Designing a minibinder against an Alkalibacillus nuclear transport factor 2 family protein

How do you cover a surface that is both greasy and charged? This site, on a nuclear transport factor 2 family protein from Alkalibacillus, mixes aromatic and aliphatic side chains from helices and strands with loops rich in acidic residues. A binder has to bury the nonpolar groups without stranding a charge away from water. Every structure and outcome here comes from computation, and none from measurement.

The target sequence: MNIVCEESCGNAPRKALLRDFSIALTSGDVDAFQDLAVDDLEWQYVGGDKIVGLDQLRHTIQSKGEDNIQELRLENIITHGKTAAVDGVIHYENETYMFCDVYEFNRADKNGKVTKVKSYLIPVPS

The starting minibinder, 83 residues long: NKLSPEEKKELKSLKRNAKRFIKIYKAGRKSGLPKGAAVDLAFRFYPAIAFRWKSKAGQDILEKEAKKDPDVAELLKVLKARQ

A model of the two together, with the target as the first chain:
């Protein structure tokens, strides 16, 4: 998987955390979640049910099969207080999707952990 | 015999994505996720199925697998309930 970050992703601790979380979520690197999120992390795919539980998420992602993602492109990383958003493009072998993940943290400072993620994903014409 | 080279490539890709989607769904269920949540996590990693499972090709693939595997039959039931 090729990774492109079009914004300066490392110019603030929270932006670097969000970059790293986005990469880990997309690639299925479950070790990155352990220190970045609370145990009762809520994740939701828009239009679907909430997943509650970091361990359930990690164990499911560990079973992820072969990665068919060619490129993850992070376009914007936006932070404000306890909220944040990351958007960009995921290039699969034959398909392209745009995404936006909206984050909530338990604290506004650099020591905050992710408490909620809401994932939006739409197909784009190839 | 009527499929173009492009249509054959797309069908192969959809079958591969469906196989991987099923694997993640089953892993989620084994980890204790509710059926809906397991589908949603699988959609995030294999979105081709999220947007194409209602197509004739997507339905044919999933129904063939559901005949062989009760976990896929469960999965297909969850997808149809979301219409």
């Amino acid at each position: 998987m090729n990774i492109v970050c079009e914004e300066s992703c490392g110019n603030a601790p929270r932006k670097a955390l969000l970059r790293d979380f986005s990469i880990a979520l997309t690639s299925g690197d479950v070790d990155a979640f352990q220190d970045l999120a609370v145990d009762d992390l809520e994740w939701q795919y828009v239009g679907g049910d909430k997943i509650v539980g970091l361990d359930q998420l990690r164990h499911t992602i560990q079973s992820k099969g072969e990665d068919n993602i060619q490129e993850l492109r992070l376009e914007n990383i936006i932070t404000h207080g306890k909220t944040a958003a990351v958007d960009g493009v995921i290039h699969y072998e034959n398909e392209t999707y745009m995404f936006c993940d909206v984050y909530e943290f338990n604290r506004a400072d650099k020591n905050g952990k992710v408490t909620k993620v809401k994932s939006y994903l739409i197909p784009v014409p190839s | 015999n009527k499929l173009s080279p492009e249509e054959k490539k797309e069908l192969k890709s959809l079958k591969r994505n469906a196989k991987r989607f099923i694997k993640i769904y089953k892993a989620g269920r084994k980890s204790g996720l509710p059926k809906g949540a397991a589908v949603d996590l699988a959609f995030r990693f294999y979105p081709a199925i999220a947007f194409r499972w209602k197509s004739k090709a997507g339905q044919d693939i999933l129904e063939k697998e559901a005949k062989k595997d009760p976990d896929v039959a469960e999965l297909l039931k969850v997808l149809k309930a979301r219409q």

At the start, the binder's second helix and the loop after it lie across the nonpolar surface, while Arg16, Arg44 and Arg52 pair with the target's Glu93, Asp101 and Glu95, respectively. Each variant is built on, and compared with, the best design so far, which we call the template. Substitutions are always in the binder.

1. We begin with Pro47 to Leu and Arg82 to His, and the result is a large predicted loss. In the template, Pro47 nestles against the target's Tyr92, Tyr97 and Leu121, while Arg82 only grazes the surface. The variant has no reliable placement. Losing proline's compact, rigid ring is the likelier cause, though the pair is not separated.

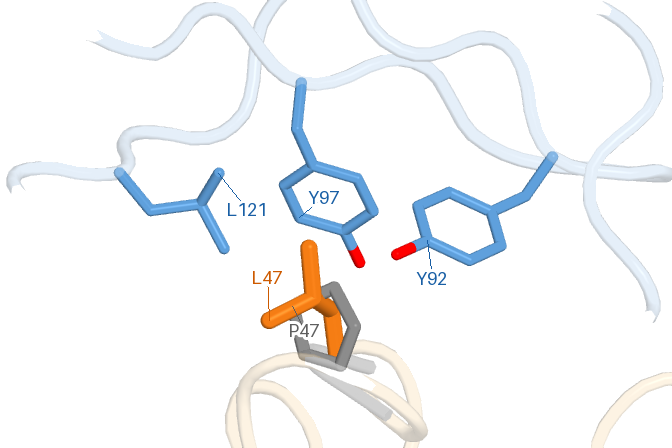
Pro47 to Leu overlaid on the template's pose by the target's Tyr92, Tyr97 and Leu121, with old side chains gray, new ones orange and target residues blue throughout the close-ups. The close-ups each come from a single predicted structure, whose polar contacts are dashed; the text counts only contacts that most of the models share.

2. Leu41 to Val with Gly58 to Leu ranks better and becomes the template. Valine keeps leucine's contacts with the target's Trp43, Ile51, Leu57 and Thr60, and position 58 has no lasting target contact either way. The contacts leave the gain unexplained: valine may fit more easily, or leucine may steady the third helix, since glycine is a poor helix former.

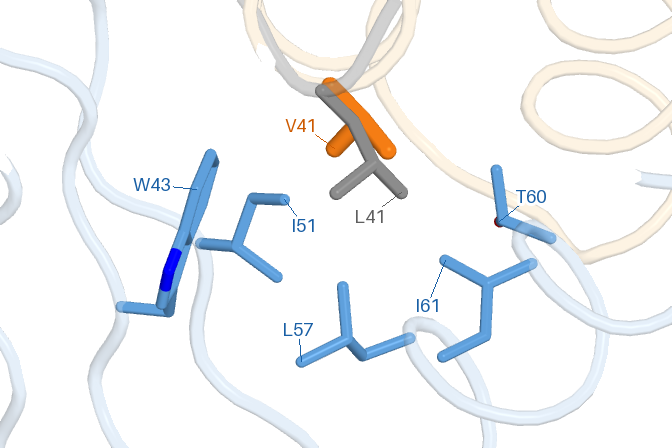
Leu41 to Val among the target's Trp43, Ile51, Leu57, Thr60 and Ile61.

3. Val41 to Met, alone, is predicted to bind more weakly. Methionine reaches the same target residues as valine, so no missing partner accounts for this. Perhaps its longer, more flexible chain costs more to hold in place. Valine stays.

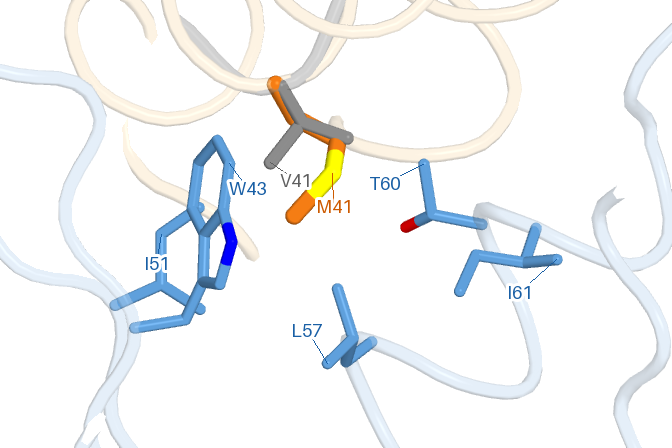
Val41 to Met beside the target's Trp43, Ile51, Leu57, Thr60 and Ile61.

4. Leu33 to Pro together with Pro47 to Glu ranks far worse, with no dependable docking. Leu33 covers the target's Ile51, Gln56 and Thr60 in the template. Proline there may constrain the loop badly, while glutamate at 47 brings a charge to a largely nonpolar patch. Either could be responsible.

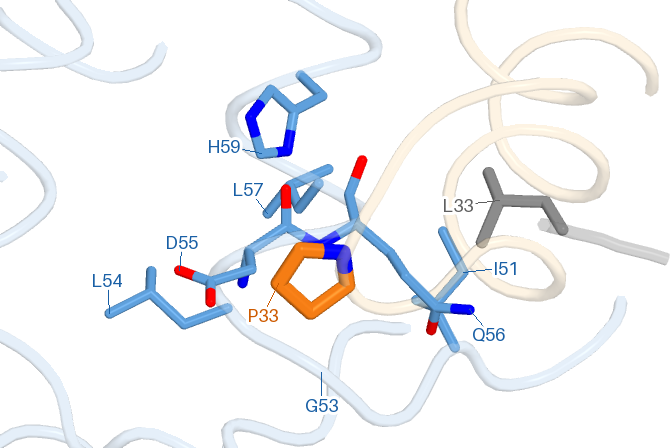
Leu33 to Pro on the template's pose, near the target's Ile51, Gln56, Leu57 and His59.

5. Next come Ser31 to Trp, Phe45 to Asp and Arg52 to Asp, for a large predicted loss. The template's Ser31 hydrogen-bonds to the target's Thr60 and Gln56 backbone, Phe45 rests against Leu25, Ile61 and Lys64, and Arg52 pairs with Glu95. No convincing complex emerges. Added bulk, a buried carboxylate and charge repulsion are all possible culprits.

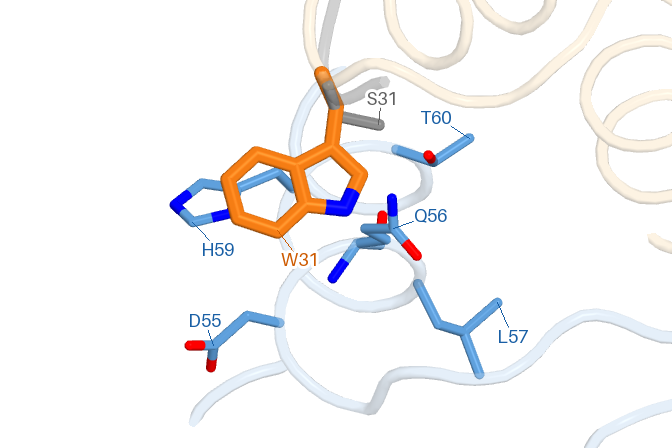
Ser31 to Trp on the template's pose, near the target's Gln56, His59 and Thr60.

6. With Ile24 to Arg, Asp40 to Asn and Arg52 to Lys, the design ranks far worse. Its placement becomes uncertain, although asparagine removes a charge near the target's Asp49 and lysine could still pair with Glu95. Arginine at 24, replacing a nonpolar contact with the target's Thr60, is the most drastic change, but is not tested alone.

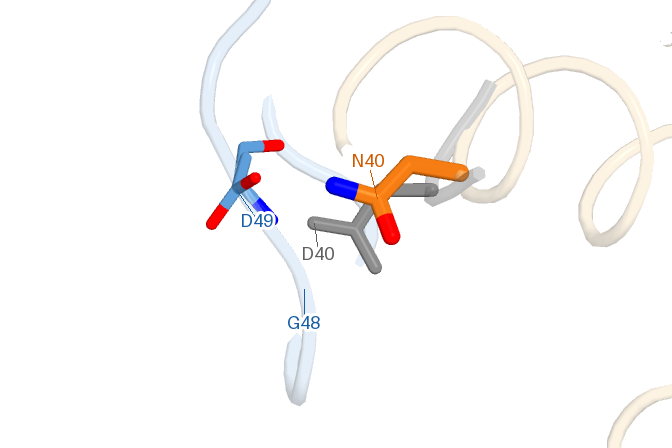
Asp40 to Asn beside the target's Gly48 and Asp49.

7. Ser13 to Arg brings a predicted gain and is carried forward. Serine has no persistent partner, whereas arginine lies along the target's Glu93 and Asn94 and forms a salt bridge with Glu93. Its length and charge appear to suit this acidic loop. Elsewhere, the binder's Glu10 gains a hydrogen bond to the target's Asn94 and Phe43 reaches Leu121, while some contacts fade, including Val41's with Trp43.

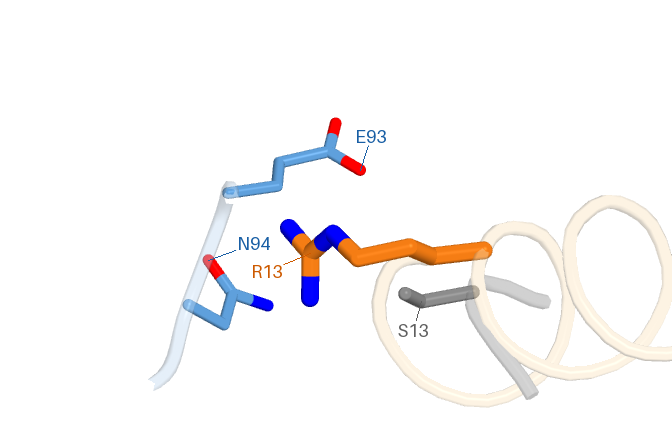
Ser13 to Arg by the target's Glu93 and Asn94.

8. Phe43 to Asp plus Phe45 to Met is predicted to bind far more weakly. In the template, Phe43 meets the target's Tyr45 and Leu121, and Phe45 meets Gly28, Ile61 and Lys64. With both rings gone, no trustworthy arrangement is found. Broad nonpolar faces probably matter here, though we cannot divide the blame.

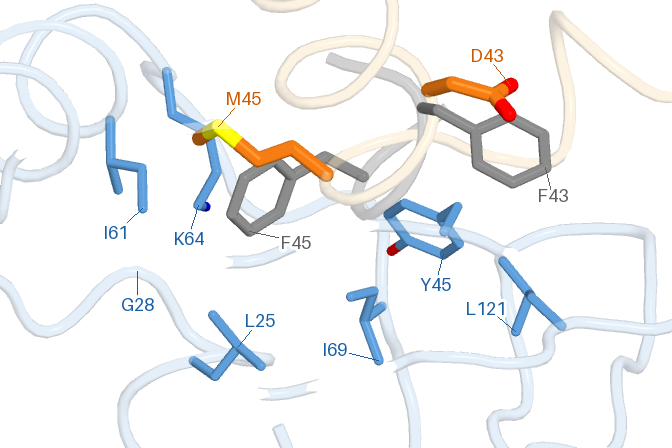
Phe43 to Asp and Phe45 to Met on the template's pose, with the target's Tyr45, Ile61, Lys64 and Leu121.

9. Combining Asn17 to Arg, Val41 to Met and Phe51 to Leu gives a large predicted loss and no settled binding mode. Asn17 only brushes the target's Glu93, while Phe51 sits against Tyr97 and Pro123. Methionine alone is less damaging on an earlier template, so the other substitutions probably contribute.

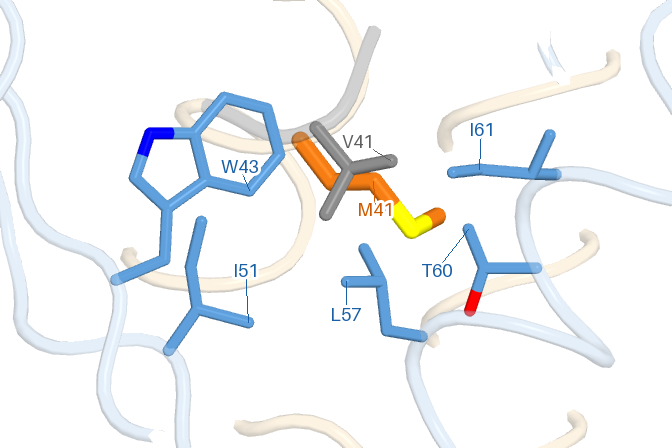
Val41 to Met on the template's pose, among the target's Trp43, Ile51, Leu57 and Thr60.

10. Arg13 to Ser, Gly28 to Ala and Leu33 to Met together rank far worse. Serine gives up the salt bridge to the target's Glu93, and the binder's Glu10 loses its bond to Asn94. Alanine gains contact with the target's Thr60 as methionine loses it. Undoing variant 7 plausibly explains part of the drop.

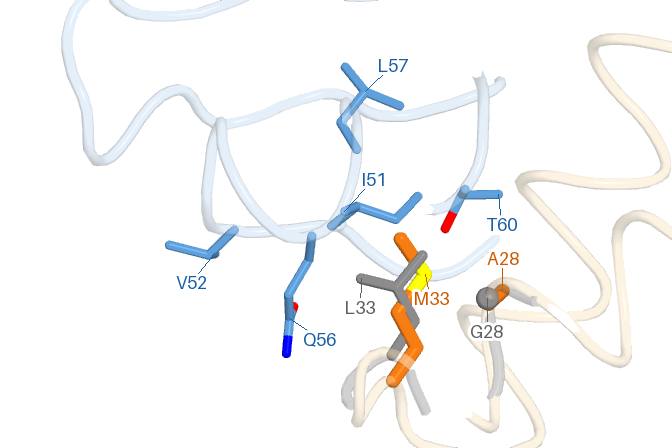
Gly28 to Ala and Leu33 to Met near the target's Ile51, Gln56 and Thr60.

11. For Arg16 to Ser, Pro47 to Tyr and Phe51 to Arg, the predicted loss is large. These remove a salt-bridge partner of the target's Glu93 and both rings that lean on its Tyr97, leaving the docking in doubt. Leucine, glutamate and tyrosine at 47 all accompany large losses, suggesting that proline fits best, although none is tried alone.

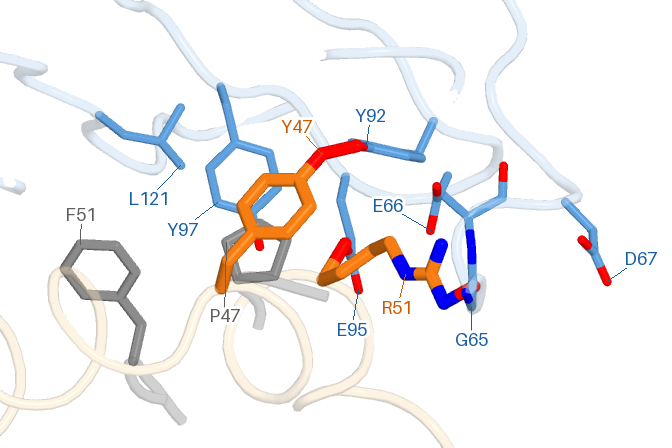
Pro47 to Tyr and Phe51 to Arg near the target's Tyr92, Glu95, Tyr97 and Leu121.

12. Ile24 to His, by itself, ranks far worse. Isoleucine lies against the target's Lys64, presumably along its hydrocarbon stem, and with histidine no reliable complex forms in the prediction. Taken with the arginine of variant 6, this suggests that the position needs an aliphatic side chain.

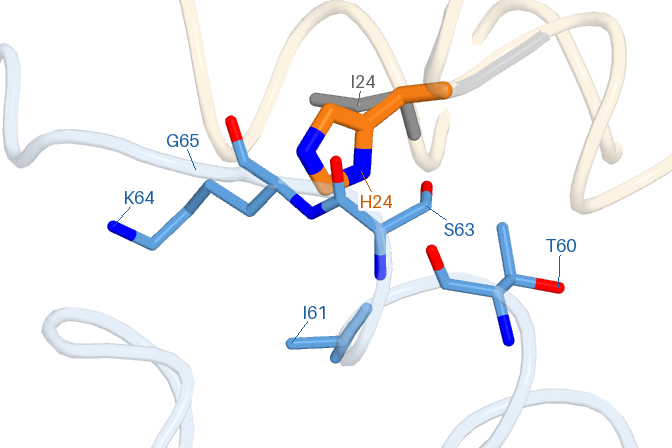
Ile24 to His on the template's pose, near the target's Thr60, Ser63 and Lys64.

13. Arg44 to Lys is predicted to bind far more weakly. Arginine lies against the target's Trp43 and Tyr45 and forms a salt bridge with Asp101. Lysine keeps the charge, yet cannot be placed with any certainty. The likely inference is that this spot needs the reach, flat face and hydrogen-bond donors of the guanidinium group.

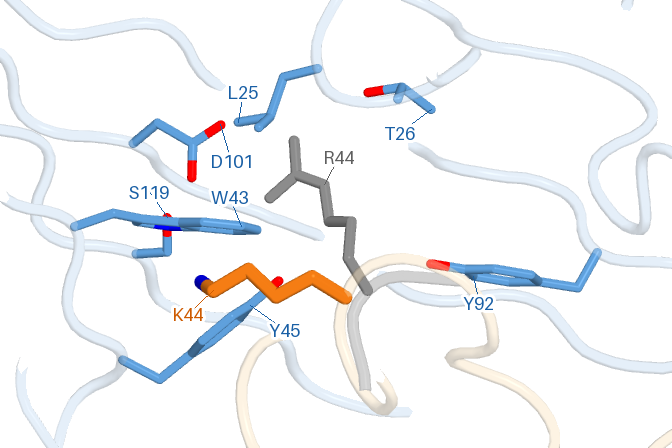
Arg44 to Lys on the template's pose, among the target's Trp43, Tyr45, Tyr92 and Asp101.

14. Arg44 to Ile with Arg52 to Ala produces a large predicted loss, again without a credible docking. Neither replacement can pair with the target's Asp101 or Glu95. Given the lysine result, losing Arg44 may be enough, so we learn little about position 52.

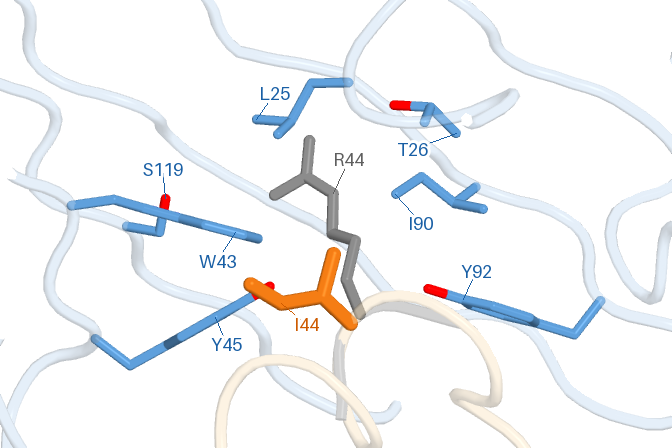
Arg44 to Ile on the template's pose, near the target's Leu25, Trp43, Tyr45 and Tyr92.

15. Ser31 to Glu, Trp53 to Arg and Glu65 to Leu rank better, and all enter the template. Where serine now only skims the target, glutamate lies against its His59 and hydrogen-bonds to it. Arg53 comes just within reach of the target's Glu95 and Pro123, which tryptophan does not steadily contact, and position 65 stays off the interface. The histidine contact is an attractive explanation, but the credit belongs to the set.

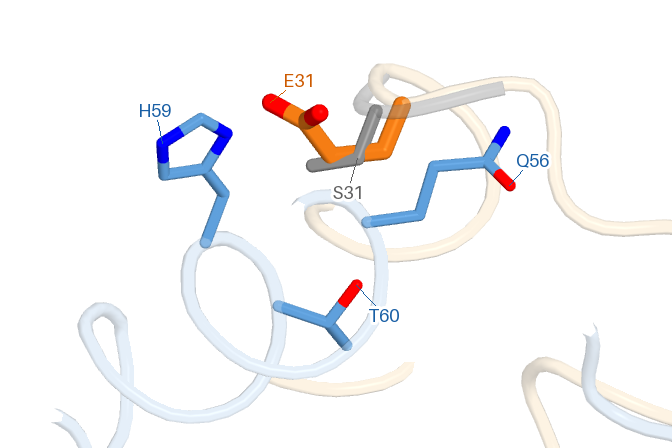
Ser31 to Glu beside the target's Gln56, His59 and Thr60.

16. Val41 to Ile with Tyr46 to Phe ranks worse, so the template stands. Isoleucine adds contact with the target's Trp43. Phenylalanine, lacking the hydroxyl, loses the hydrogen bond to the target's Glu66 backbone and the contact with Asp67. The binder's Arg82 also loses its salt bridge to the target's Asp49. The missing polar contacts, extra bulk at 41, or both may be the cause.

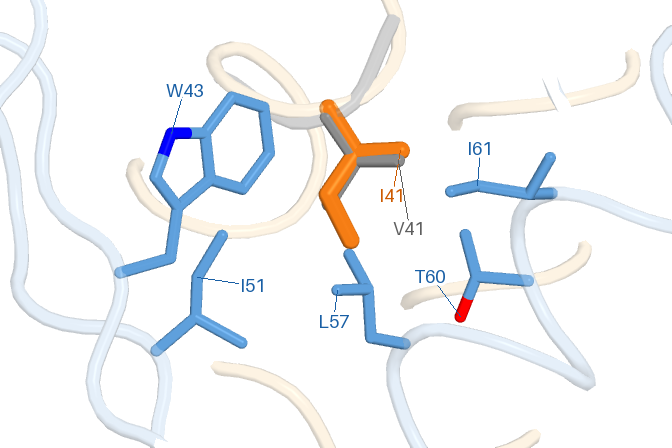
Val41 to Ile among the target's Trp43, Ile51, Leu57, Thr60 and Ile61.

The best design is variant 15, which ranks far better than the start and has a confidently modelled interface. It carries Ser13 to Arg, Ser31 to Glu, Leu41 to Val, Trp53 to Arg, Gly58 to Leu and Glu65 to Leu.

Its sequence: NKLSPEEKKELKRLKRNAKRFIKIYKAGRKEGLPKGAAVDVAFRFYPAIAFRRKSKALQDILEKLAKKDPDVAELLKVLKARQ

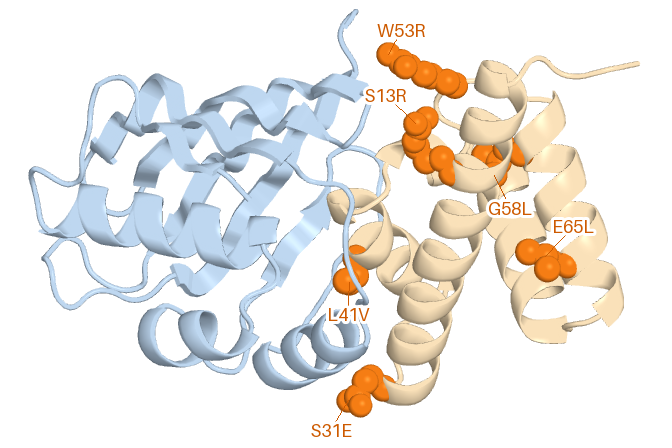
The final complex, with the target pale blue, the binder pale orange and side chains that differ from the start as orange spheres.

So what does this target want? The clearest evidence comes from single substitutions. The predictions favor arginine at binder position 44, between the target's aromatic residues and Asp101, and aliphatic isoleucine at 24, against Lys64. They also favor compact valine over methionine at 41, by the target's Ile51, Leu57 and Thr60, and arginine at 13, reaching Glu93.

With less certainty, since these positions change only in combination, they favor phenylalanines at 43 and 45 on the nonpolar surface, proline at 47 against the target's Tyr92 and Tyr97, tyrosine at 46 bonding to the Glu66 backbone, and glutamate at 31 facing His59. They argue against putting carboxylates on the nonpolar patches, placing polar residues at 24, or assuming that lysine can stand in for arginine at 44.